User: The target is a DUF2262 domain-containing protein: MWPFNRSQSNKPVPKIQINDVQVVWQDVLNGHWELSYGEILYTLYDNPIFDVSLINELPIVSQWIADLRPQIEEEIKKQLEGWAEWTGDYDLVVVDVSNLIEKREVELSYAHENWADLGINLIVAEGKILSSETGD

The starting nanobody, numbered sequentially, is: ELQLVESGGGLVQAGGSLTVSCAASGRRDYVLEIGWSRQAPGKERELVAVIMKGGRIKYADTVKGRFTISRDNAKNTLYLQMNSLKPEDTAMYYCAAVLVRGQIPPYWGQGTQVTVSG

In silico complex, binder last:
């Protein structure tokens, strides 16, 4: 018989729709907010109190990503060298906005089925990529 | 459909060590989090250790310094090495995953019992 955690099963998952953003508290493991805006998933960690003003920042971050597209693609291509072939295909999996309010930085996580388990994480701010790293 | 199967639980003396494993099978999407929780009788389930996207690891304060989480992506297996075990660590240990897409019910294993005597 499946042992079931009664406290998790008995709590409704908080779900709020604010304008074009769906906000969900995900509490399976670490606990974090998930915000869906456009076709991008944003995550907010280590902030159990949700600041609604973050909602207004998601379109701005989305524009940062769009404006950096050529630089992002070049950085992905560089990070793939020696690991996988660059085919022009990549998926933005998630955007971590945990440092957006205080530092004006976000982390973009990229992956693709052709990269096996390789992920590429970029720290970006308005108009620039601050750092990049790979993880396996 | 992703499936998680825990193994490696058992009876161990206080101060001893034990490793539990979680084998993942089936098709998987990008994993946001994968980790371990535990539940002792009469208590709420609590986080033990988690690997988040990008490899960032967090531990519950009660296990920090004694437990180590690791992952072998080639074998699709998650590990929890437990050292300096205490009777308070006695619990059912569950593997769980949070995926990017379509994840409403949690993916949980059936659990493996760890019992620390003495």
């Amino acid at each position: 018989m499946w042992p079931f955690n009664r406290s998790q099963s008995n709590k409704p998952v908080p779900k709020i729709q604010i304008n074009d953003v769906q906000v969900v508290w995900q509490d399976v493991l670490n606990g974090h907010w998930e915000l869906s805006y456009g076709e991008i998933l944003y995550t907010l960690y280590d902030n159990p109190i949700f600041d609604v003003s973050l909602i207004n920042e998601l379109p701005i971050v989305s524009q940062w990503i769009a404006d950096l597209r050529p630089q992002i693609e070049e950085e992905i291509k560089k990070q793939l060298e020696g690991w996988a072939e660059w085919t022009g295909d990549y998926d933005l999996v998630v955007v971590d906005v945990s440092n957006l309010i205080e530092k004006r930085e976000v982390e973009l996580s990229y992956a693709h089925e052709n990269w096996a388990d390789l992920g590429i994480n970029l720290i970006v701010a308005e108009g620039k990529i601050l750092s990049s790293e790979t993880g396996d | 459909e992703l499936q998680l199967v825990e193994s490696g639980g058992g009876l161990v003396q206080a101060g001893g060590s034990l490793t539990v494993s979680c084998a993942a099978s089936g098709r998987r999407d990008y994993v946001l989090e994968i980790g371990w929780s535990r539940q002792a009788p009469g208590k709420e389930r609590e986080l033990v250790a988690v690997i988040m996207k990008g490899g960032r690891i967090k531990y519950a304060d009660t296990v920090k310094g004694r437990f180590t989480i690791s992952r072998d992506n080639a074998k699709n297996t998650l590990y929890l090495q437990m050292n300096s075990l205490k009777p308070e660590d006695t619990a059912m240990y569950y593997c769980a995953a949070v995926l990017v897409r379509g994840q409403i019910p949690p993916y949980w294993g059936q659990g493996t019992q760890v019992t620390v005597s003495g």

Reply: Every structure and effect on binding described here is predicted by computation, not measured.

User: The binder's Ala96, in CDR3, rests against target Leu29. What does alanine 96 to isoleucine do?

Reply: It is expected to hurt, so the starting design remains the incumbent. The binder cannot be placed reliably, perhaps because a branched side chain crowds Leu29.

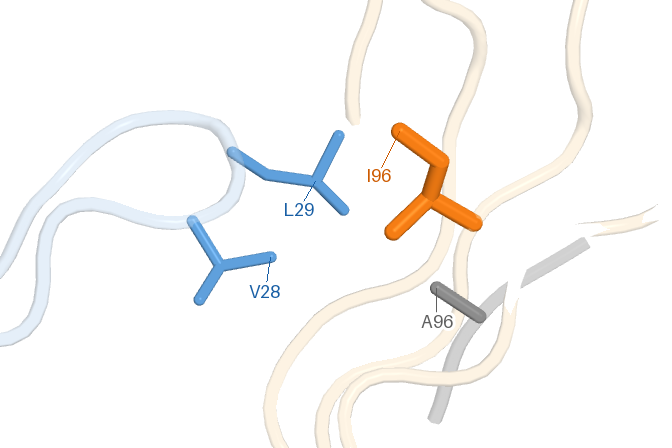
Alanine 96 to isoleucine, with the old side chain gray, the new one orange, and target Val28 and Leu29 blue. Here and below, any dashes link polar atoms that lie close in one sampled model; the text goes by what most predictions agree on, which may be fewer bonds.

User: Take leucine 32 to arginine and glycine 35 to glutamine in CDR1, with valine 98 to tyrosine and proline 106 to serine in CDR3. Leu32 touches target Val94, Gly35 grazes target Leu29, Val98 meets target Gln26 and Val28, and Pro106 also meets Val28.

Reply: The calculation strongly disfavors this design and finds no dependable binding mode. Larger or more polar residues may disrupt these mostly nonpolar contacts, but no single mutation can be blamed.

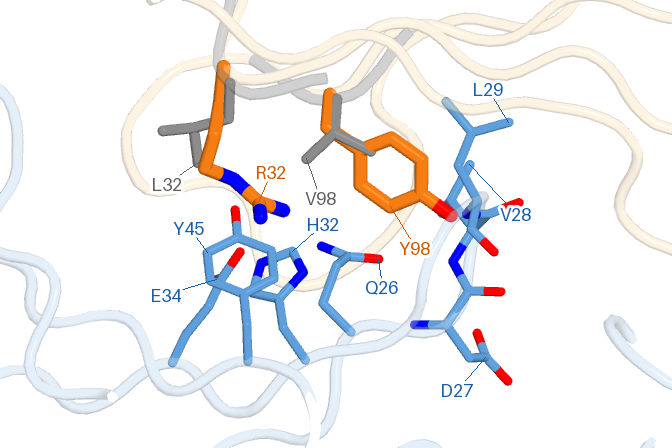
Leucine 32 to arginine and valine 98 to tyrosine, overlaid on the earlier pose near target Gln26, Val28, His32 and Tyr45.

User: What about glutamate 33 to glutamine? This CDR1 residue lies against target Leu29 and hydrogen-bonds to the target's His32 and Asn30 backbone.

Reply: This mutation is expected to help, and the design becomes the incumbent. Gln33 keeps those interactions and also settles against Asn30, while binder Lys53 gains contact with target Ser109. A neutral amide may be easier to bury in this setting, though the small contact changes do not establish the cause.

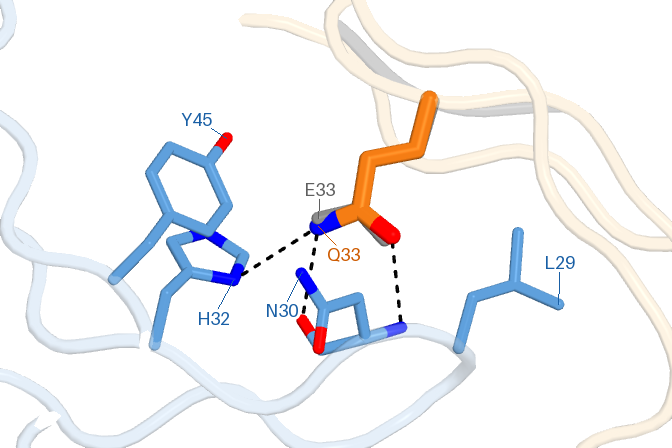
Glutamate 33 to glutamine among target Leu29, Asn30, His32 and Tyr45.

User: Consider methionine 52 to leucine in CDR2, plus alanine 96 to isoleucine, alanine 97 to isoleucine and valine 100 to methionine in CDR3. Met52 touches target Asn30 and Tyr45, Ala96 and, faintly, Ala97 meet target Leu29, and Val100 meets target Val93.

Reply: Together they are expected to hurt badly, and no reliable complex emerges. Ile96, already disfavored alone, plausibly contributes, but the other effects cannot be separated.

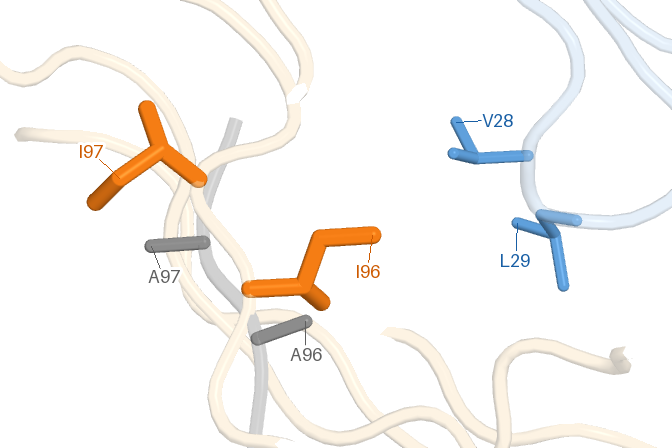
Alanine 96 to isoleucine and alanine 97 to isoleucine beside target Val28 and Leu29.

User: Gln103 in CDR3 only brushes target Glu34. How does glutamine 103 to aspartate fare?

Reply: The calculation is indifferent, and the incumbent stays. The binder shifts, leaving Asp103 just within reach of target Lys15. Binder Tyr30 gains a hydrogen bond to target Asp91, and binder Leu32 meets target His32 and Thr43, but binder Lys53 loses its salt bridge to target Glu107. These changes may cancel.

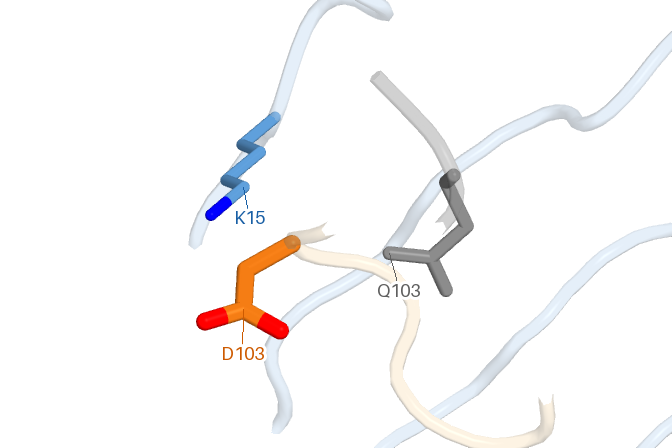
Glutamine 103 to aspartate near target Lys15, with the old binder overlaid on the new pose.

User: And lysine 53 to phenylalanine, in CDR2? The lysine touches the target's Val94 and Ser109, hydrogen-bonds to that serine and forms a salt bridge with target Glu107.

Reply: The calculation favors it, making this design the incumbent. Phe53 lies against target Val93 and Ser109. Binder Tyr30 now touches and hydrogen-bonds to target Asp91, and binder Leu32 reaches target His32. An aromatic ring probably covers this strand surface well enough to outweigh the lost polar interactions.

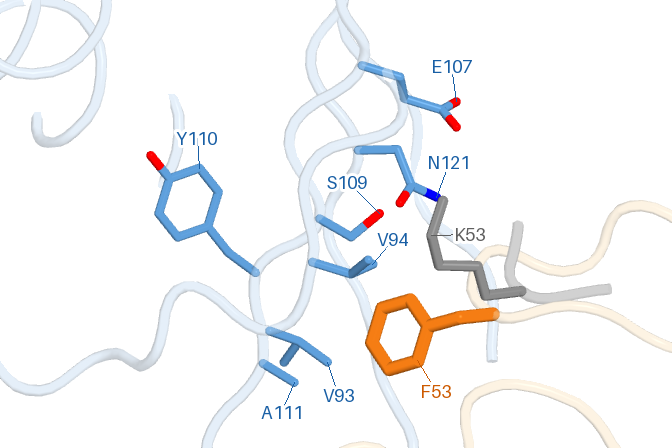
Lysine 53 to phenylalanine with target Val93, Val94, Glu107 and Ser109.

User: Arg56 in CDR2 forms salt bridges with target Asp96 and Glu107. What happens with arginine 56 to lysine?

Reply: Little change is expected, so the incumbent keeps arginine. Lys56 pairs with Glu107 alone, which suggests that the bridge to Asp96 is dispensable.

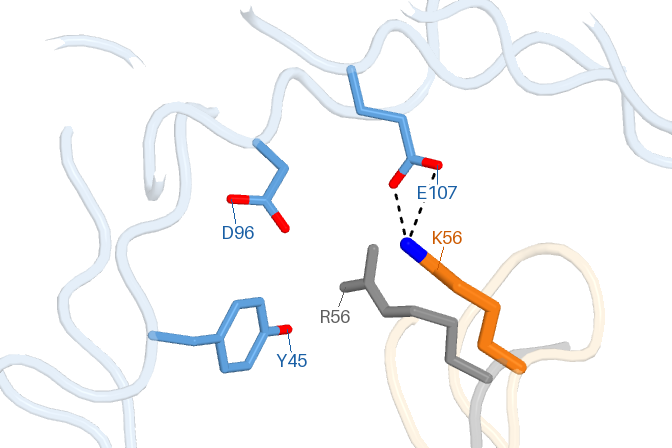
Arginine 56 to lysine near target Tyr45, Asp96 and Glu107.

User: Suppose arginine 56 to lysine comes with tyrosine 30 to serine, glutamine 33 to tyrosine and phenylalanine 53 to asparagine. Arg56 has those same salt bridges, and Tyr30 in CDR1 contacts target Asp91, Val93, Ala111 and the His112 backbone. Gln33 engages target Leu29, Asn30, His32 and Tyr45, while Phe53 covers target Val93 and Ser109.

Reply: That design is heavily disfavored, and its placement is uncertain. Removing the rings at 30 and 53 may cost packing, and tyrosine may crowd position 33, but only the lysine has a separate result, which is neutral.

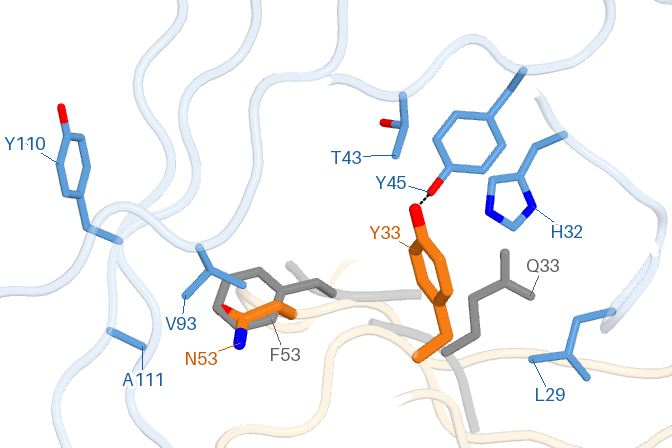
Glutamine 33 to tyrosine and phenylalanine 53 to asparagine with target Leu29, His32, Tyr45 and Val93.

User: Gly102 in CDR3 has no consistent partner on the target. Does glycine 102 to aspartate matter?

Reply: It is expected neither to help nor to hurt, and is not kept. Asp102 skims target Lys15, Gln22 and Ser36, probably too loosely to add much. A hydrogen bond from binder Gly54's backbone to target Asn121 and contact between binder Val98 and target Gln26 bring no evident benefit.

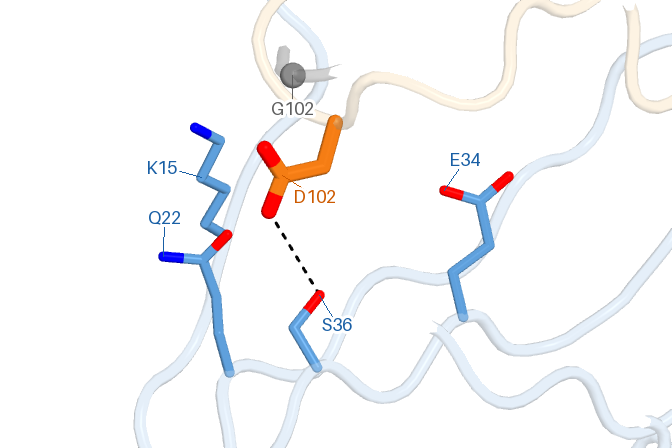
Glycine 102 to aspartate near target Lys15, Gln22, Glu34 and Ser36.

User: Binder Leu32 sits against target His32, Thr43 and Val94. What about leucine 32 to phenylalanine?

Reply: This one is disfavored by the calculation. The ring keeps those partners and adds target Tyr45, while binder Tyr30 and Phe53 also gain contacts. Binder Arg56 loses its bridge to target Asp96, but that loss appears harmless with Lys56, so the contacts do not explain the result.

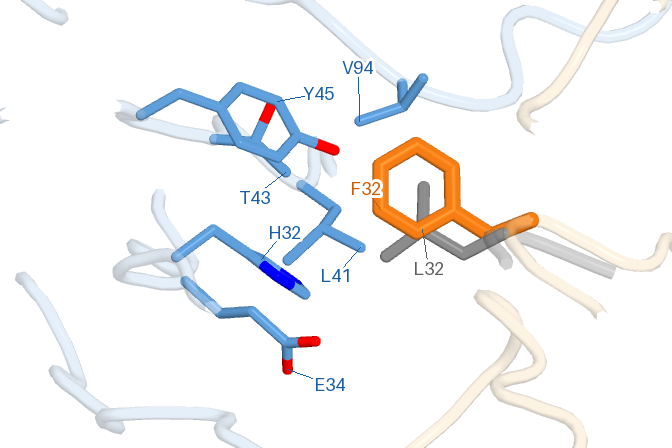
Leucine 32 to phenylalanine among target His32, Thr43, Tyr45 and Val94.

User: Now combine glutamine 33 to tryptophan, valine 50 to tyrosine, valine 100 to phenylalanine and glutamine 103 to tyrosine. Gln33 hydrogen-bonds to target Asn30, His32 and Tyr45, and Val50 in CDR2 touches target Leu29. Val100 meets target Leu41 and Val93, and Gln103 now hydrogen-bonds to target Lys15 and Gln22.

Reply: The combination is expected to hurt greatly. No trustworthy arrangement is predicted, possibly because so much aromatic bulk cannot fit, though each mutation's share is unknown.

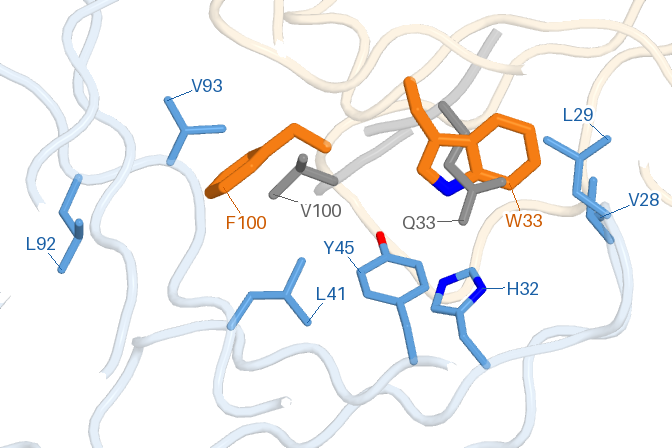
Glutamine 33 to tryptophan and valine 100 to phenylalanine with target Leu29, His32, Leu41 and Val93.

User: What does valine 100 to glutamate do alone, at that contact with target Leu41 and Val93?

Reply: It comes out about level with the incumbent, which stays. Glu100 only grazes those residues, and binder Leu32 loses target His32 and Thr43, while binder Val98 gains target Gln26. Close nonpolar contact at position 100 seems inessential.

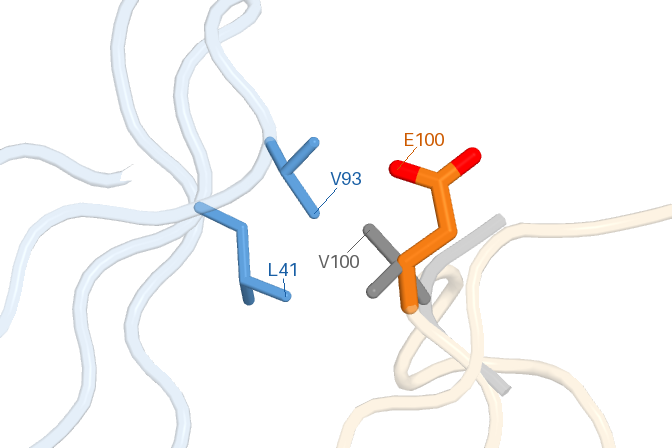
Valine 100 to glutamate beside target Leu41 and Val93.

User: Gly54 in CDR2 lightly contacts target Asn121, Gly135 and Asp136. How about glycine 54 to glutamate?

Reply: No real difference is predicted, so glycine remains. Glu54 touches target Glu107 and makes a backbone hydrogen bond to Asn121, but repulsion from target Asp96 and Glu107 may offset this. Binder Gln103 also loses its hydrogen bond to target Lys15.

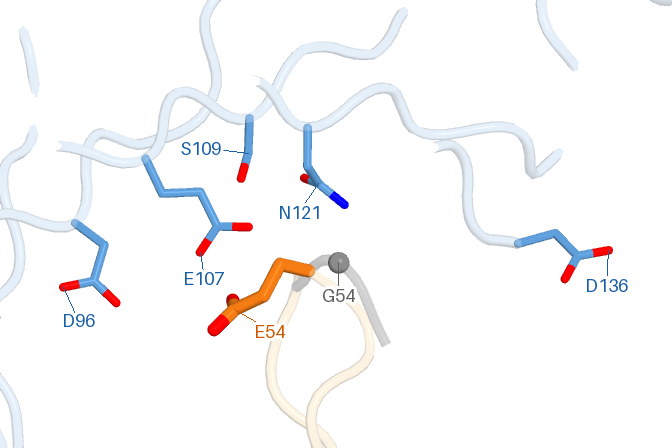
Glycine 54 to glutamate near target Asp96, Glu107 and Asn121.

User: What of the reversal, glutamine 33 to glutamate? Gln33 still touches target Leu29 and Asn30, with hydrogen bonds to the target's Asn30 backbone, His32 and Tyr45.

Reply: The calculation has no clear preference, and the incumbent keeps glutamine. Glu33 preserves all those contacts. Binder Arg45 gains a hydrogen bond to target Val28's backbone, and binder Phe53 reaches target Val94. Glutamine's earlier advantage therefore seems to depend on its surroundings, which now include Phe53.

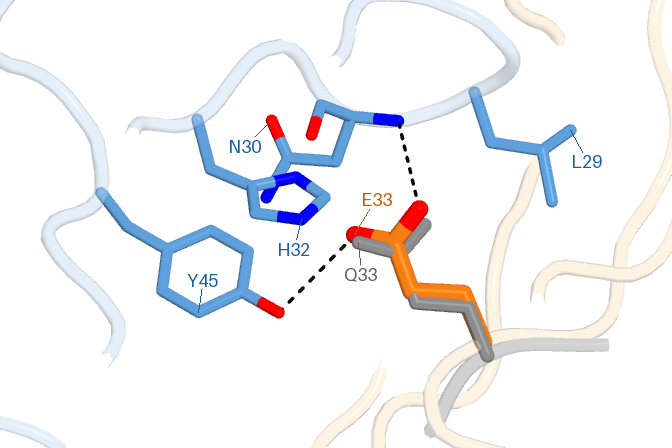
Glutamine 33 to glutamate among target Leu29, Asn30, His32 and Tyr45.

User: Take arginine 56 to lysine with the CDR3 mutations arginine 101 to lysine, proline 105 to threonine and proline 106 to alanine. Arg56 pairs with target Asp96 and Glu107, Pro106 touches target Val28, and the others lack stable target contacts.

Reply: This set is expected to help, and all of it enters the incumbent. Lys56 retains Glu107, Ala106 retains Val28, Thr105 brushes target Asn10, and Lys101 has no regular partner. Binder Tyr30 gains packing against target His112, and binder Phe53 against target Tyr110 and Gly119, although binder Leu32 and Gln103 lose contacts. Replacing the prolines may let CDR3 settle differently, but no individual mutation can take the credit.

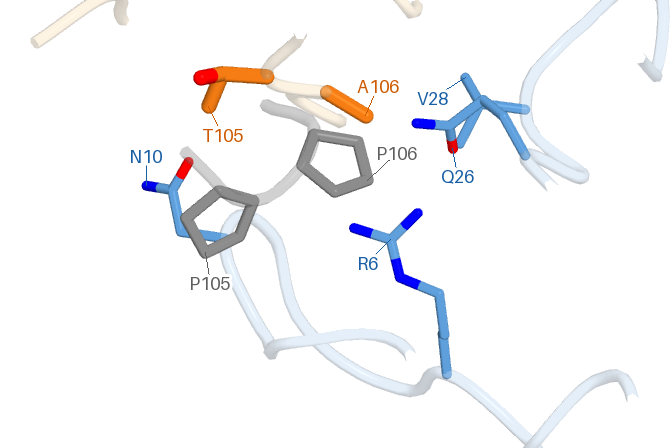
Proline 106 to alanine and proline 105 to threonine with target Arg6, Asn10, Gln26 and Val28.

User: Binder Gly35 makes only glancing contact with target Leu29. What does glycine 35 to phenylalanine do?

Reply: It is strongly disfavored by the calculation. Phe35 presses against Leu29, but binder Gln33 loses its packing with target Asn30 and its hydrogen bonds to that residue's backbone and target His32. The ring probably takes up room that Leu29 needs, displacing the target loop.

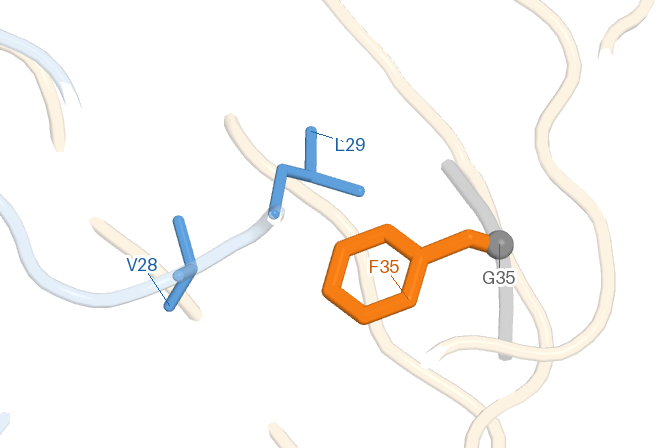
Glycine 35 to phenylalanine beside target Val28 and Leu29.

User: Which design is best overall, and what does this target want?

Reply: The best carries glutamate 33 to glutamine, lysine 53 to phenylalanine, arginine 56 to lysine, arginine 101 to lysine, proline 105 to threonine and proline 106 to alanine. It is strongly favored over the start, with a confidently predicted interface: ELQLVESGGGLVQAGGSLTVSCAASGRRDYVLQIGWSRQAPGKERELVAVIMFGGKIKYADTVKGRFTISRDNAKNTLYLQMNSLKPEDTAMYYCAAVLVKGQITAYWGQGTQVTVSG

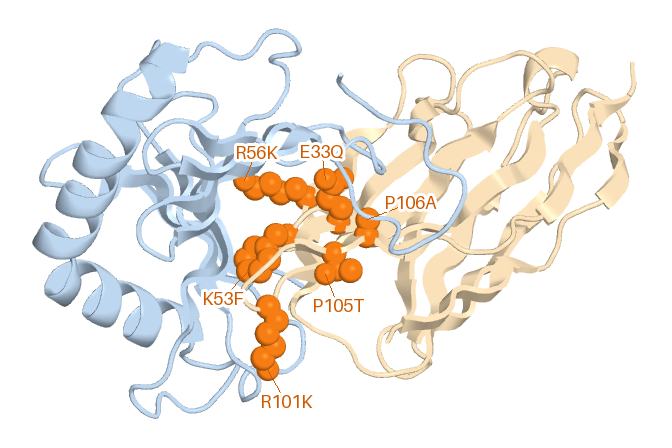
The whole final complex, with the target pale blue, the binder pale orange and the mutated side chains as orange spheres.

The predictions favor a nonpolar cradle for target Leu29, formed by binder Leu47, Val50 and Ala96, with positions 35 and 96 kept small. Binder Val98, Ala106 and Trp108 cover the neighboring target Val28. Binder position 33 suits a side chain that hydrogen-bonds to the target's Asn30 backbone and His32: glutamine, or comparably glutamate once Phe53 is present.

On the target's strands around Val93 and Ala111, the calculation favors the aromatic binder residues Tyr30 and Phe53, with leucine preferred to phenylalanine at 32. Binder Arg28, Lys56 and Lys58 supply positive partners for target Asp117, Glu107 and Asp46, respectively.

Acidic residues at binder positions 54, 100, 102 and 103 offer no predicted gain. The main things to avoid are added bulk around target Leu29 and changes that break the hydrogen bonds of binder residue 33.